# Fitting a minibinder to phosphoribosyl-AMP cyclohydrolase

The target, phosphoribosyl-AMP cyclohydrolase: MQLKTLVTATALGLGLGTAGLANATEVTHLGGDITEEQVLEAQRAWGDALVAISNTYEAEGIEAASALAEEIIASAYGYDMGPVLFKPTLAEAPQTFRTTPEGALAYFVGHSDEYSEDSGFALKGWQEVTIDNAAIFISGDTALTMGNVSILDADGNTTTVDKTWGFHLDDEGALRIVLHHSSLPFTGDE

The starting binder, 66 residues long: EIVYIPKAKDGLKEFFKAIRKRYKGPNSFALAISLIIKRQELLKSPDASENIVTYDGKEYIKVKIN

Folding the sequences together gives this model.
């Protein structure tokens, strides 16, 4: 009768915590000239633009902030290419969708008789925007992203939203926002 | 390259447009925004007057970019 040594080839808990590795963004690329780097740069530039409008409002008032925001919207969003599919977090019925540049401007800077409920999202003293994509889907002249956007205010508080972006190349090779949907994460309040 | 950014708040819209037009291409939006942020930083600095120039009766902030 042979005594067999118990081979507990123990899954030695090597302490290799996967928690020490950042999760990579899942990227799908089905062709075309758009790169992941271009998408990330367009998103970062949008975040920097939000901060620039906030800073302009704080230092120089609503007329300067609104004039700058108007030009930023015209440049960053594809309103000259067609309606932009924009549903921002704080817009409420019946003016939920901002498919015109006037609706987008009102959302960001308020002070609009037509959109009287808008308080101006860009006027809240935003200091920093951090973008964390869960996934990026690139095909042809279109890029889609889904992830979180976290926005730091002057009091050190962070607002995080779920955000879906759609980008389309314009005739100068720049990515223009053609879809922008934003919502608060579901919390399951009881 | 040296860029002259309006100190006056009512020049920011036209400055943004001019940068977008001058630096055509996919990065011109990000450049224009970065320059506006840089202007805001310089205006808050104790050394702001070091970079202010006057031309045709208007003040500008001189910024080097590369």
């Amino acid at each position: 009768m042979q005594l067999k040594t118990l081979v507990t080839a123990t899954a030695l808990g090597l302490g290799l915590g996967t928690a020490g590795l950042a999760n990579a963004t899942e990227v799908t690329h089905l062709g075309g000239d758009i790169t992941e780097e271009q998408v990330l740069e367009a998103q970062r530039a949008w975040g920097d633009a939000l901060v620039a409008i906030s800073n302009t409002y704080e230092a120089e008032g609503i007329e300067a902030a609104s004039a700058l925001a108007e030009e930023i919207i015209a440049s960053a969003y594809g309103y000259d290419m067609g309606p932009v599919l924009f549903k921002p977090t704080l817009a409420e019925a019946p003016q939920t969708f901002r498919t015109t540049p006037e609706g987008a401007l009102a959302y960001f800077v308020g002070h609009s008789d037509e959109y009287s409920e808008d308080s101006g999202f860009a006027l809240k003293g935003w200091q920093e925007v951090t973008i964390d994509n869960a996934a990026i889907f690139i095909s042809g002249d279109t890029a889609l992203t889904m992830g979180n956007v976290s926005i730091l205010d002057a009091d050190g508080n962070t607002t995080t939203v779920d955000k879906t972006w759609g980008f389309h190349l314009d005739d100068e090779g720049a990515l223009r926002i053609v879809l922008h949907h934003s919502s608060l994460p579901f919390t399951g309040d009881e | 390259e040296i860029v002259y950014i309006p100190k006056a708040k009512d020049g920011l819209k036209e400055f943004f447009k001019a940068i977008r037009k001058r630096y055509k291409g996919p990065n011109s939006f990000a450049l224009a925004i970065s320059l506006i942020i840089k202007r805001q930083e310089l205006l808050k600095s104790p050394d702001a007057s070091e970079n202010i120039v006057t031309y045709d009766g208007k003040e500008y902030i001189k910024v080097k970019i590369n």

The site was mostly helical, with nonpolar target residues such as Ala45, Leu68, Ile72 and Ala76 lying among the acidic Asp48, Glu60 and Glu71. Two binder helices faced it. All structures and binding outcomes here were computed, not measured.

Each variant was made from the incumbent, the best design so far. Changed residues always belong to the binder, and their contact partners to the target.

## The two helices and their edges

The first variant combined Phe16Met, Ile33Trp and Ile36Met. Phe16 had rested against the target's Leu68, Glu71, Ile72 and Ser75, Ile33 against Asp48, Ala49 and Ile72, and Ile36 against Leu68. Together, the changes shifted predicted binding sharply for the worse. No reliable pose emerged, though tryptophan may have been too bulky.

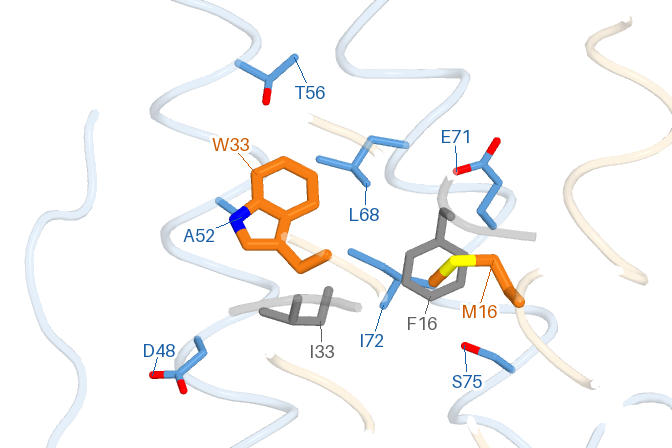
Ile33Trp and Phe16Met near Asp48, Leu68 and Ile72, with old side chains gray, new ones orange and target residues blue. In every panel, a dashed line is a polar contact in that particular model; the text goes by what most predictions agree on, which may be fewer bonds.

Next came Lys9Asp, Pro26Ala and Gln40Asn. Lys9 had hydrogen-bonded to the target's Glu60 backbone, Pro26 had touched Ala174, and Gln40 had hydrogen-bonded to Ala52, Asn55 and Thr56. The modelled interface became weaker. In a shifted pose, Ala26 lost contact and Asn40 kept only the Thr56 hydrogen bond. Asp9 sat near the target's Glu63, suggesting charge repulsion.

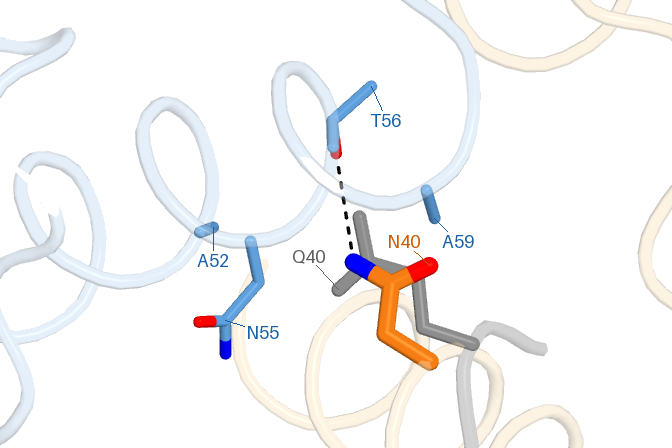
Gln40Asn beside the target's Ala52, Asn55 and Thr56.

Arg20Gln and Gln40Gly replaced Arg20, which hydrogen-bonded to Ser75, and that same glutamine. This binder was predicted to be comparable to the incumbent. Gln20 only grazed Glu172 and Gly40 had no lasting partner, so the original hydrogen bonds probably contributed little.

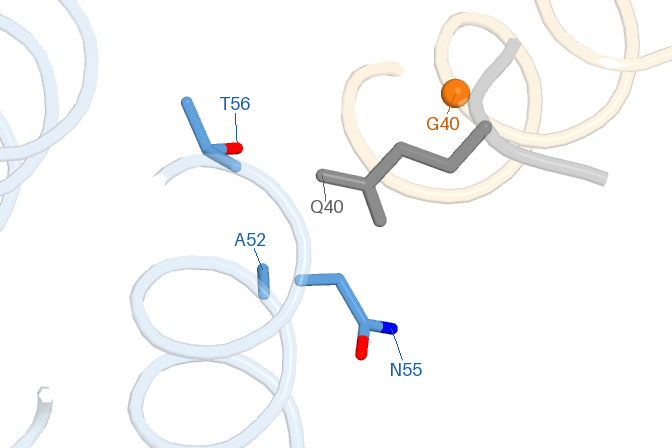
Gln40Gly with the target's Ala52, Asn55 and Thr56.

Ile37Leu altered a second-helix residue lying against Asp48 and Ala52. Predicted affinity rose, and the variant became the incumbent. Leucine kept both contacts and added Val51. Branching farther from the backbone may have suited this pose, and leucine also favors helices.

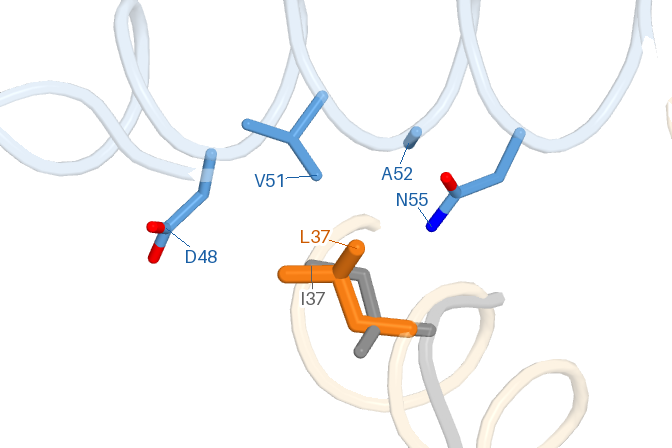
Ile37Leu beside the target's Asp48, Val51 and Ala52.

## Around the target's Leu68 and Ile72

Phe16Lys put a charge where the ring had met Leu68, Glu71, Ile72 and Ser75. It was expected to lower affinity. Lys16 kept only Glu71, forming a salt bridge, while the binder's Lys13 lost its own bridge to that residue. Trading bridges probably did not repay the cost of placing a charge beside nonpolar surface.

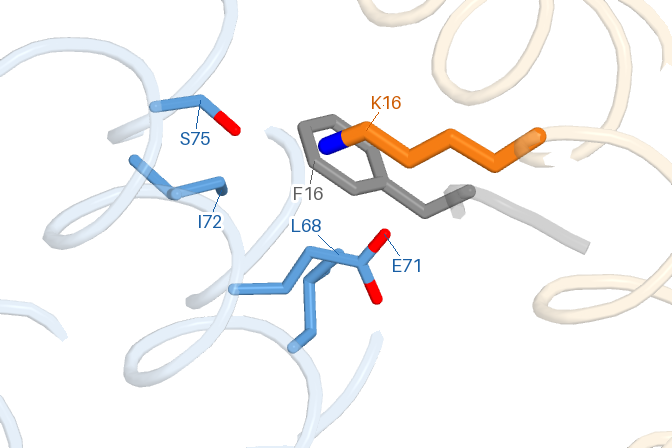
Phe16Lys among the target's Leu68, Glu71, Ile72 and Ser75.

Gln40His exchanged the hydrogen-bonding partner of Ala52, Asn55 and Thr56. Computed affinity seemed about the same as the incumbent's. The pose moved, and histidine bonded to Thr56 and Glu60 while touching Leu68, apparently an even trade.

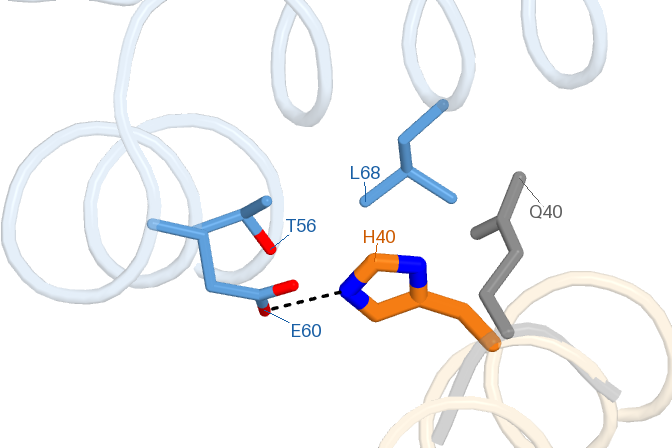
Gln40His near the target's Thr56, Glu60 and Leu68, with the old binder laid onto the new pose.

Phe16Arg, Phe29Arg and Leu37Tyr came together. Phe16 had covered Leu68 and its neighbors, Phe29 had met Ala45, Ile72, Ser75 and Ala76, and Leu37 had met Asp48, Val51 and Ala52. The set shifted predicted binding very unfavorably. No dependable pose resulted, perhaps because two charges now faced largely nonpolar surface.

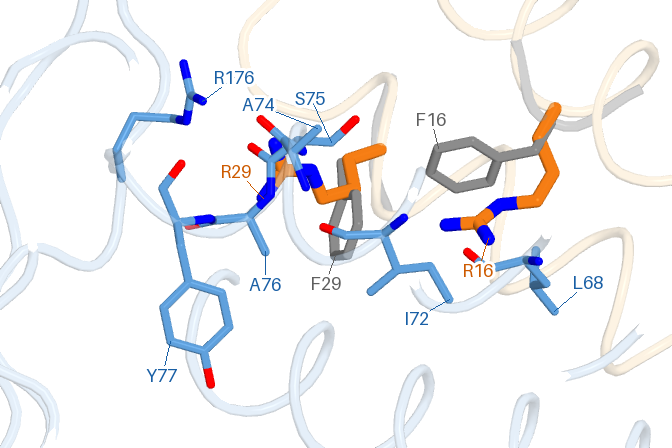
Phe29Arg and Phe16Arg laid onto the earlier pose, near the target's Leu68, Ile72 and Ala76.

Phe16His, Phe29Met and Leu37Ser replaced the same three packing residues. Under these changes, the modelled interface became much weaker. The binder could not be placed with confidence. Losing so much hydrophobic bulk at once was a plausible cause.

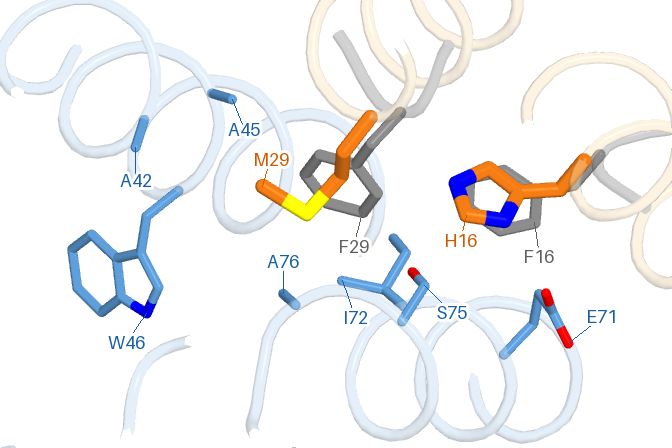
Phe29Met and Phe16His near the target's Ala45, Ile72 and Ser75.

Lys13Ile and Ile36Lys moved a charge between helices. Lys13 had touched Ala67 and formed a salt bridge with Glu71, while Ile36 had touched Leu68. The result was a far weaker predicted binder, with no trustworthy pose. Both changes may have mismatched their surroundings, removing a charge near an acid and adding one near a leucine.

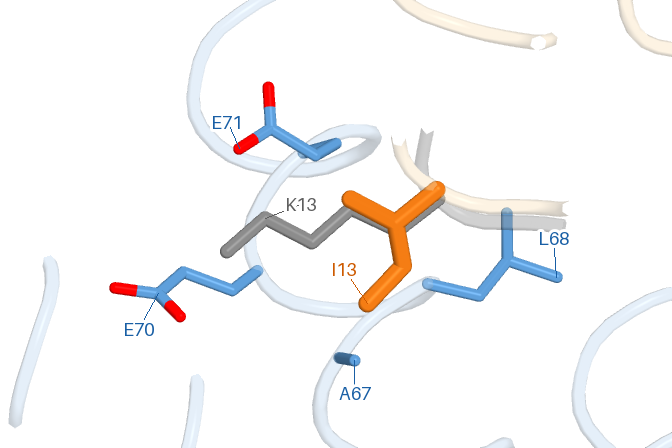
Lys13Ile laid onto the earlier pose, near the target's Ala67, Glu70 and Glu71.

## The first helix and its leading loop

Lys7Leu, Lys9Gly and Phe16Ile followed. Lys7 had no steady partner, Lys9 lay against Glu60 and bonded to its backbone, and Phe16 still spanned Leu68 to Ser75. With all three, predicted affinity rose, giving a new incumbent. Leu7 brushed Glu60, Gly9 bonded to it through its own backbone, and Ile16 touched only Glu71. The binder's Leu12 gained packing against Leu68 as its Ile36 lost it. No single change could be credited, but the ring at 16 was dispensable in this company.

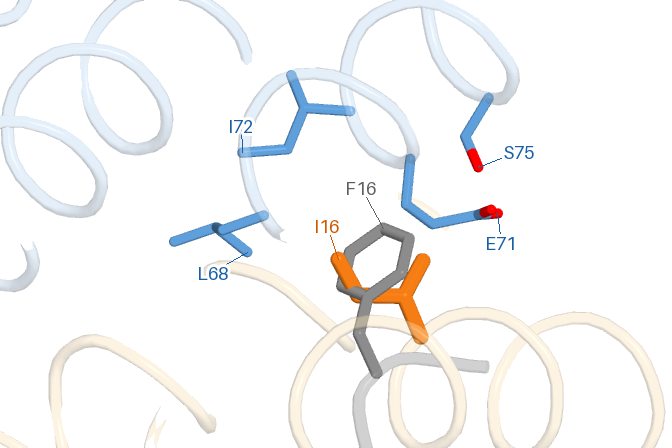
Phe16Ile among the target's Leu68, Glu71, Ile72 and Ser75.

## The nonpolar face

Phe29Val, Leu37Met and Arg39Leu all fell in the second helix. Phe29 had covered the patch around Ile72, Leu37 had touched Asp48, Val51 and Ala52, and Arg39 had paired with Glu60. The combination was expected to lower affinity greatly. Met37 kept its partners, but Val29 lost Ala45 and Ile72, and the salt bridge vanished. Valine was probably too short to span the patch.

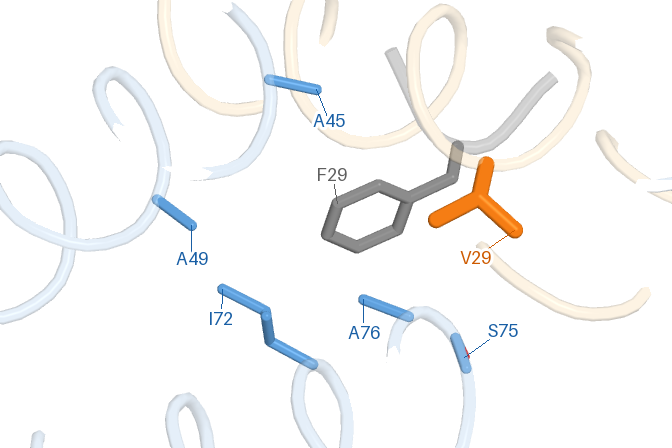
Phe29Val facing the target's Ala45, Ile72, Ser75 and Ala76.

Phe29Met alone replaced the ring that touched Ala45, Ile72, Ser75 and Ala76. Computed affinity was lower than the incumbent's. Methionine reached only Ile72 and Ser75, suggesting that a flexible chain covered this surface less well than a broad ring.

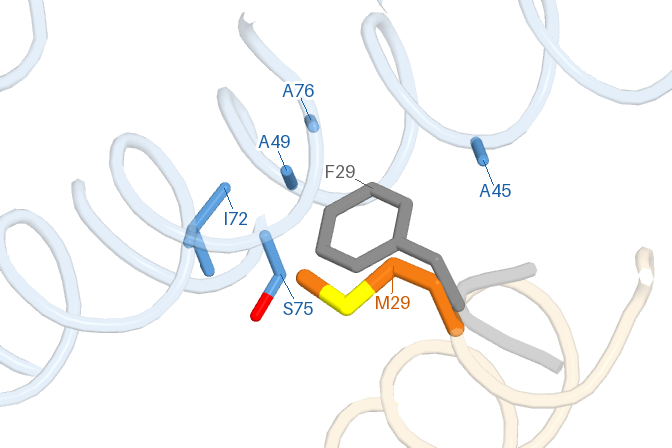
Phe29Met facing the target's Ala45, Ile72, Ser75 and Ala76.

Another variant carried Leu12Val, Ile16Leu and Ile36Arg. Leu12 had touched Leu68, Ile16 had touched Glu71, and Ile36 had skimmed Ala52 and Leu68. Predicted binding shifted steeply downward, leaving no credible pose. As with lysine earlier, a charge at 36 may have been unwelcome, though neither was tested alone.

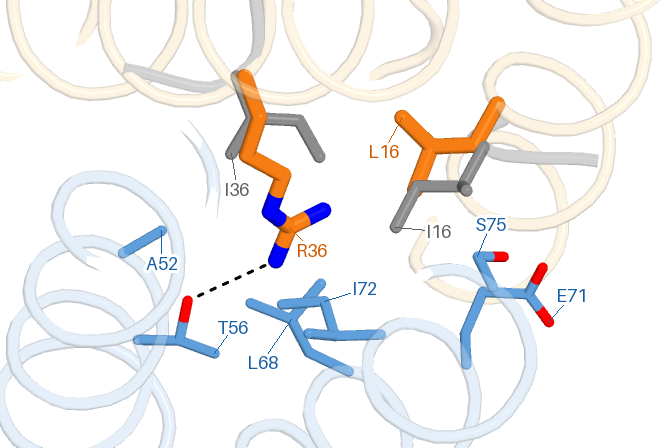
Ile16Leu and Ile36Arg near the target's Ala52, Leu68 and Glu71.

Gly11Leu and Leu37Thr changed a glycine without steady target contact and the leucine against Asp48, Val51 and Ala52. The modelled interface became stronger, and both changes were kept. Leu11 had no steady partner either, and Thr37 merely grazed Asp48, so the Val51 contact was not essential.

Elsewhere, the binder's Arg39 lost its salt bridge, while its connecting loop gained contacts: Lys24 paired with the target's Glu172, and Pro26 and Asn27 hydrogen-bonded to the backbones of Leu175 and Gln38. Leucine may have steadied the first helix, but the changed residues' own contacts did not explain the gain.

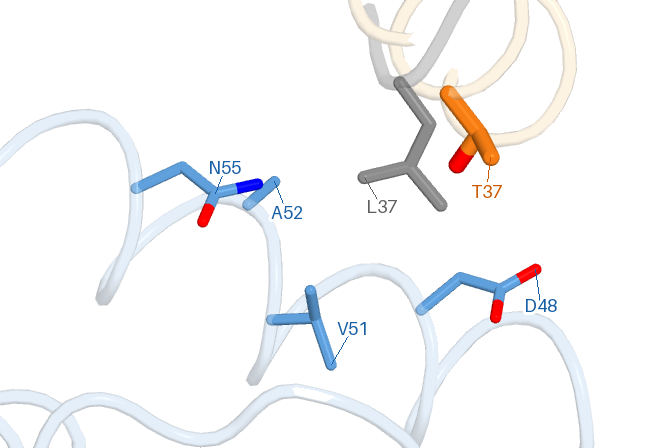
Leu37Thr beside the target's Asp48, Val51 and Ala52.

## The connecting loop and the Glu60 edge

Asp10Leu and Pro26Ala came next. Asp10 had brushed Glu60 and Ala64, while Pro26 had touched Gln38 and bonded to Leu175. The variant was a comparable binder by prediction. Leu10 settled against Glu63 and Ala64, and Ala26 kept Gln38 without the backbone bond, which apparently mattered little.

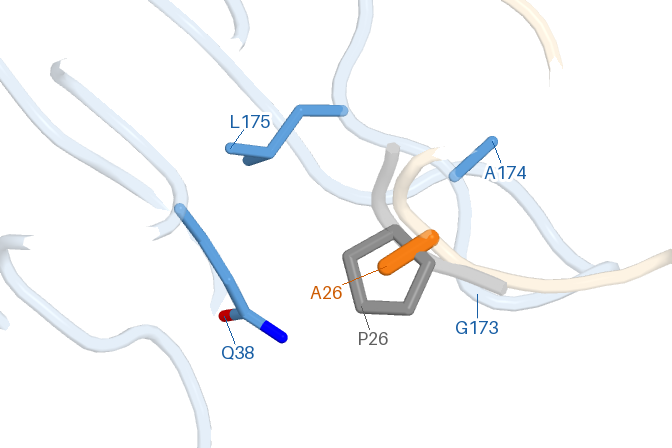
Pro26Ala near the target's Gln38, Ala174 and Leu175.

Asp10Leu then appeared alone, replacing the same light contacts with Glu60 and Ala64. Predicted affinity held steady. Leu10 again met Glu63 and Ala64, while the binder's Asn27 lost Gln38, possibly offsetting any gain.

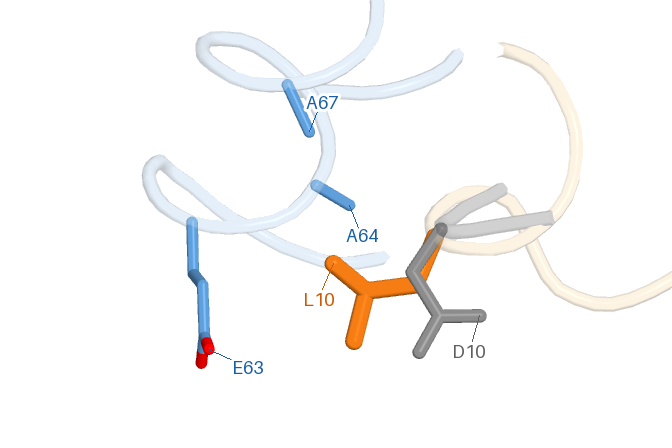
Asp10Leu beside the target's Glu63, Ala64 and Ala67.

Gly9Lys and Pro26Ala changed two residues whose backbones bonded to Glu60 and Leu175, respectively. The pair was expected to reduce affinity substantially. The pose shifted: Lys9 touched Ala64, Ala26 bonded to Gly173, and the binder's Leu12 and Ile33 lost Leu68 and Ala45. Since Pro26Ala had been tolerated alongside Asp10Leu, suspicion fell on losing glycine, or on the combination.

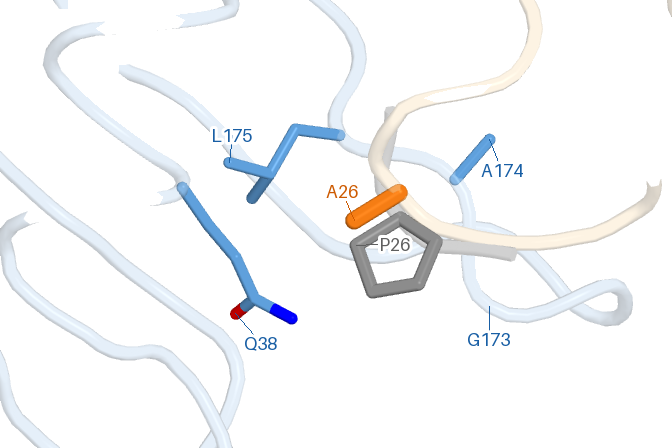
Pro26Ala near the target's Gln38, Gly173 and Leu175.

Ala8Lys lengthened a loop residue that only just reached Glu60. Computed affinity seemed unchanged, and the incumbent stayed. Lysine made equally faint contact and no salt bridge, so its charge probably added little.

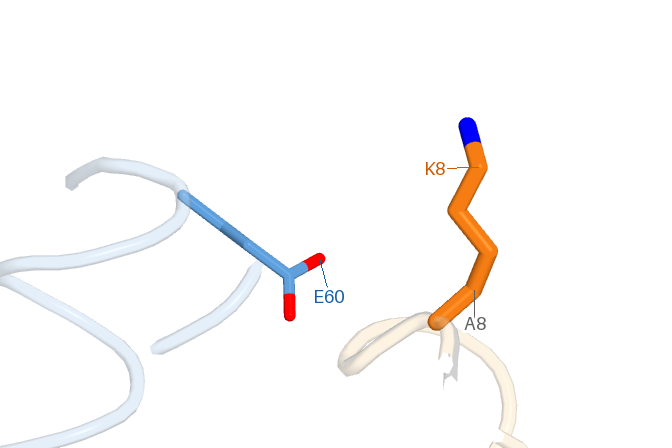
Ala8Lys near the target's Glu60, with the old binder laid onto the new pose.

## The whole interface

The best design carried Lys7Leu, Lys9Gly, Gly11Leu, Phe16Ile and Ile37Thr, the last by way of leucine. It had a confidently modelled interface and was predicted to bind far better than the start.

Its sequence: EIVYIPLAGDLLKEFIKAIRKRYKGPNSFALAISLITKRQELLKSPDASENIVTYDGKEYIKVKIN

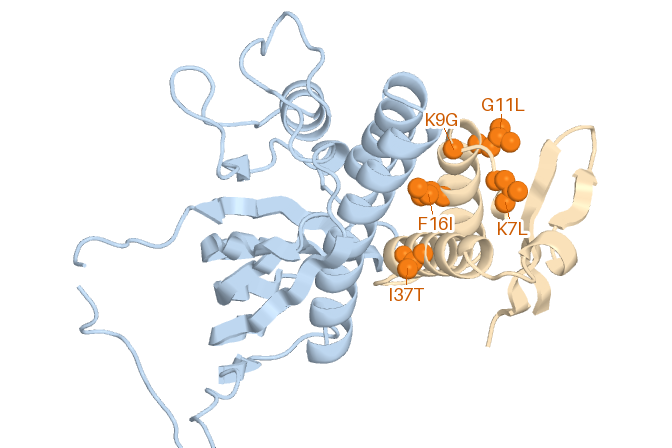
The final complex, with the target pale blue, the binder pale orange and side chains that differ from the start as orange spheres.

The predictions favored a nonpolar center. The clearest case was the binder's Phe29, a broad ring over the target's Ala45, Ile72, Ser75 and Ala76. Ile33 packed nearby, Leu12 covered the target's Leu68, and position 16 suited a hydrophobic residue that need not be aromatic.

Around that center, the favored binder had Gly9 bonded to Glu60, Lys13 and Lys17 against Glu71, and a loop reaching Glu172, Leu175 and Gln38. Binder positions 8, 10, 20 and 40 tolerated some substitution. The predictions argued against shrinking Phe29 or putting a positive charge at 16 and, less directly, against a positive charge at 36 or replacing Gly9. Although the site was rich in acids, they favored keeping positive charges off its nonpolar patch.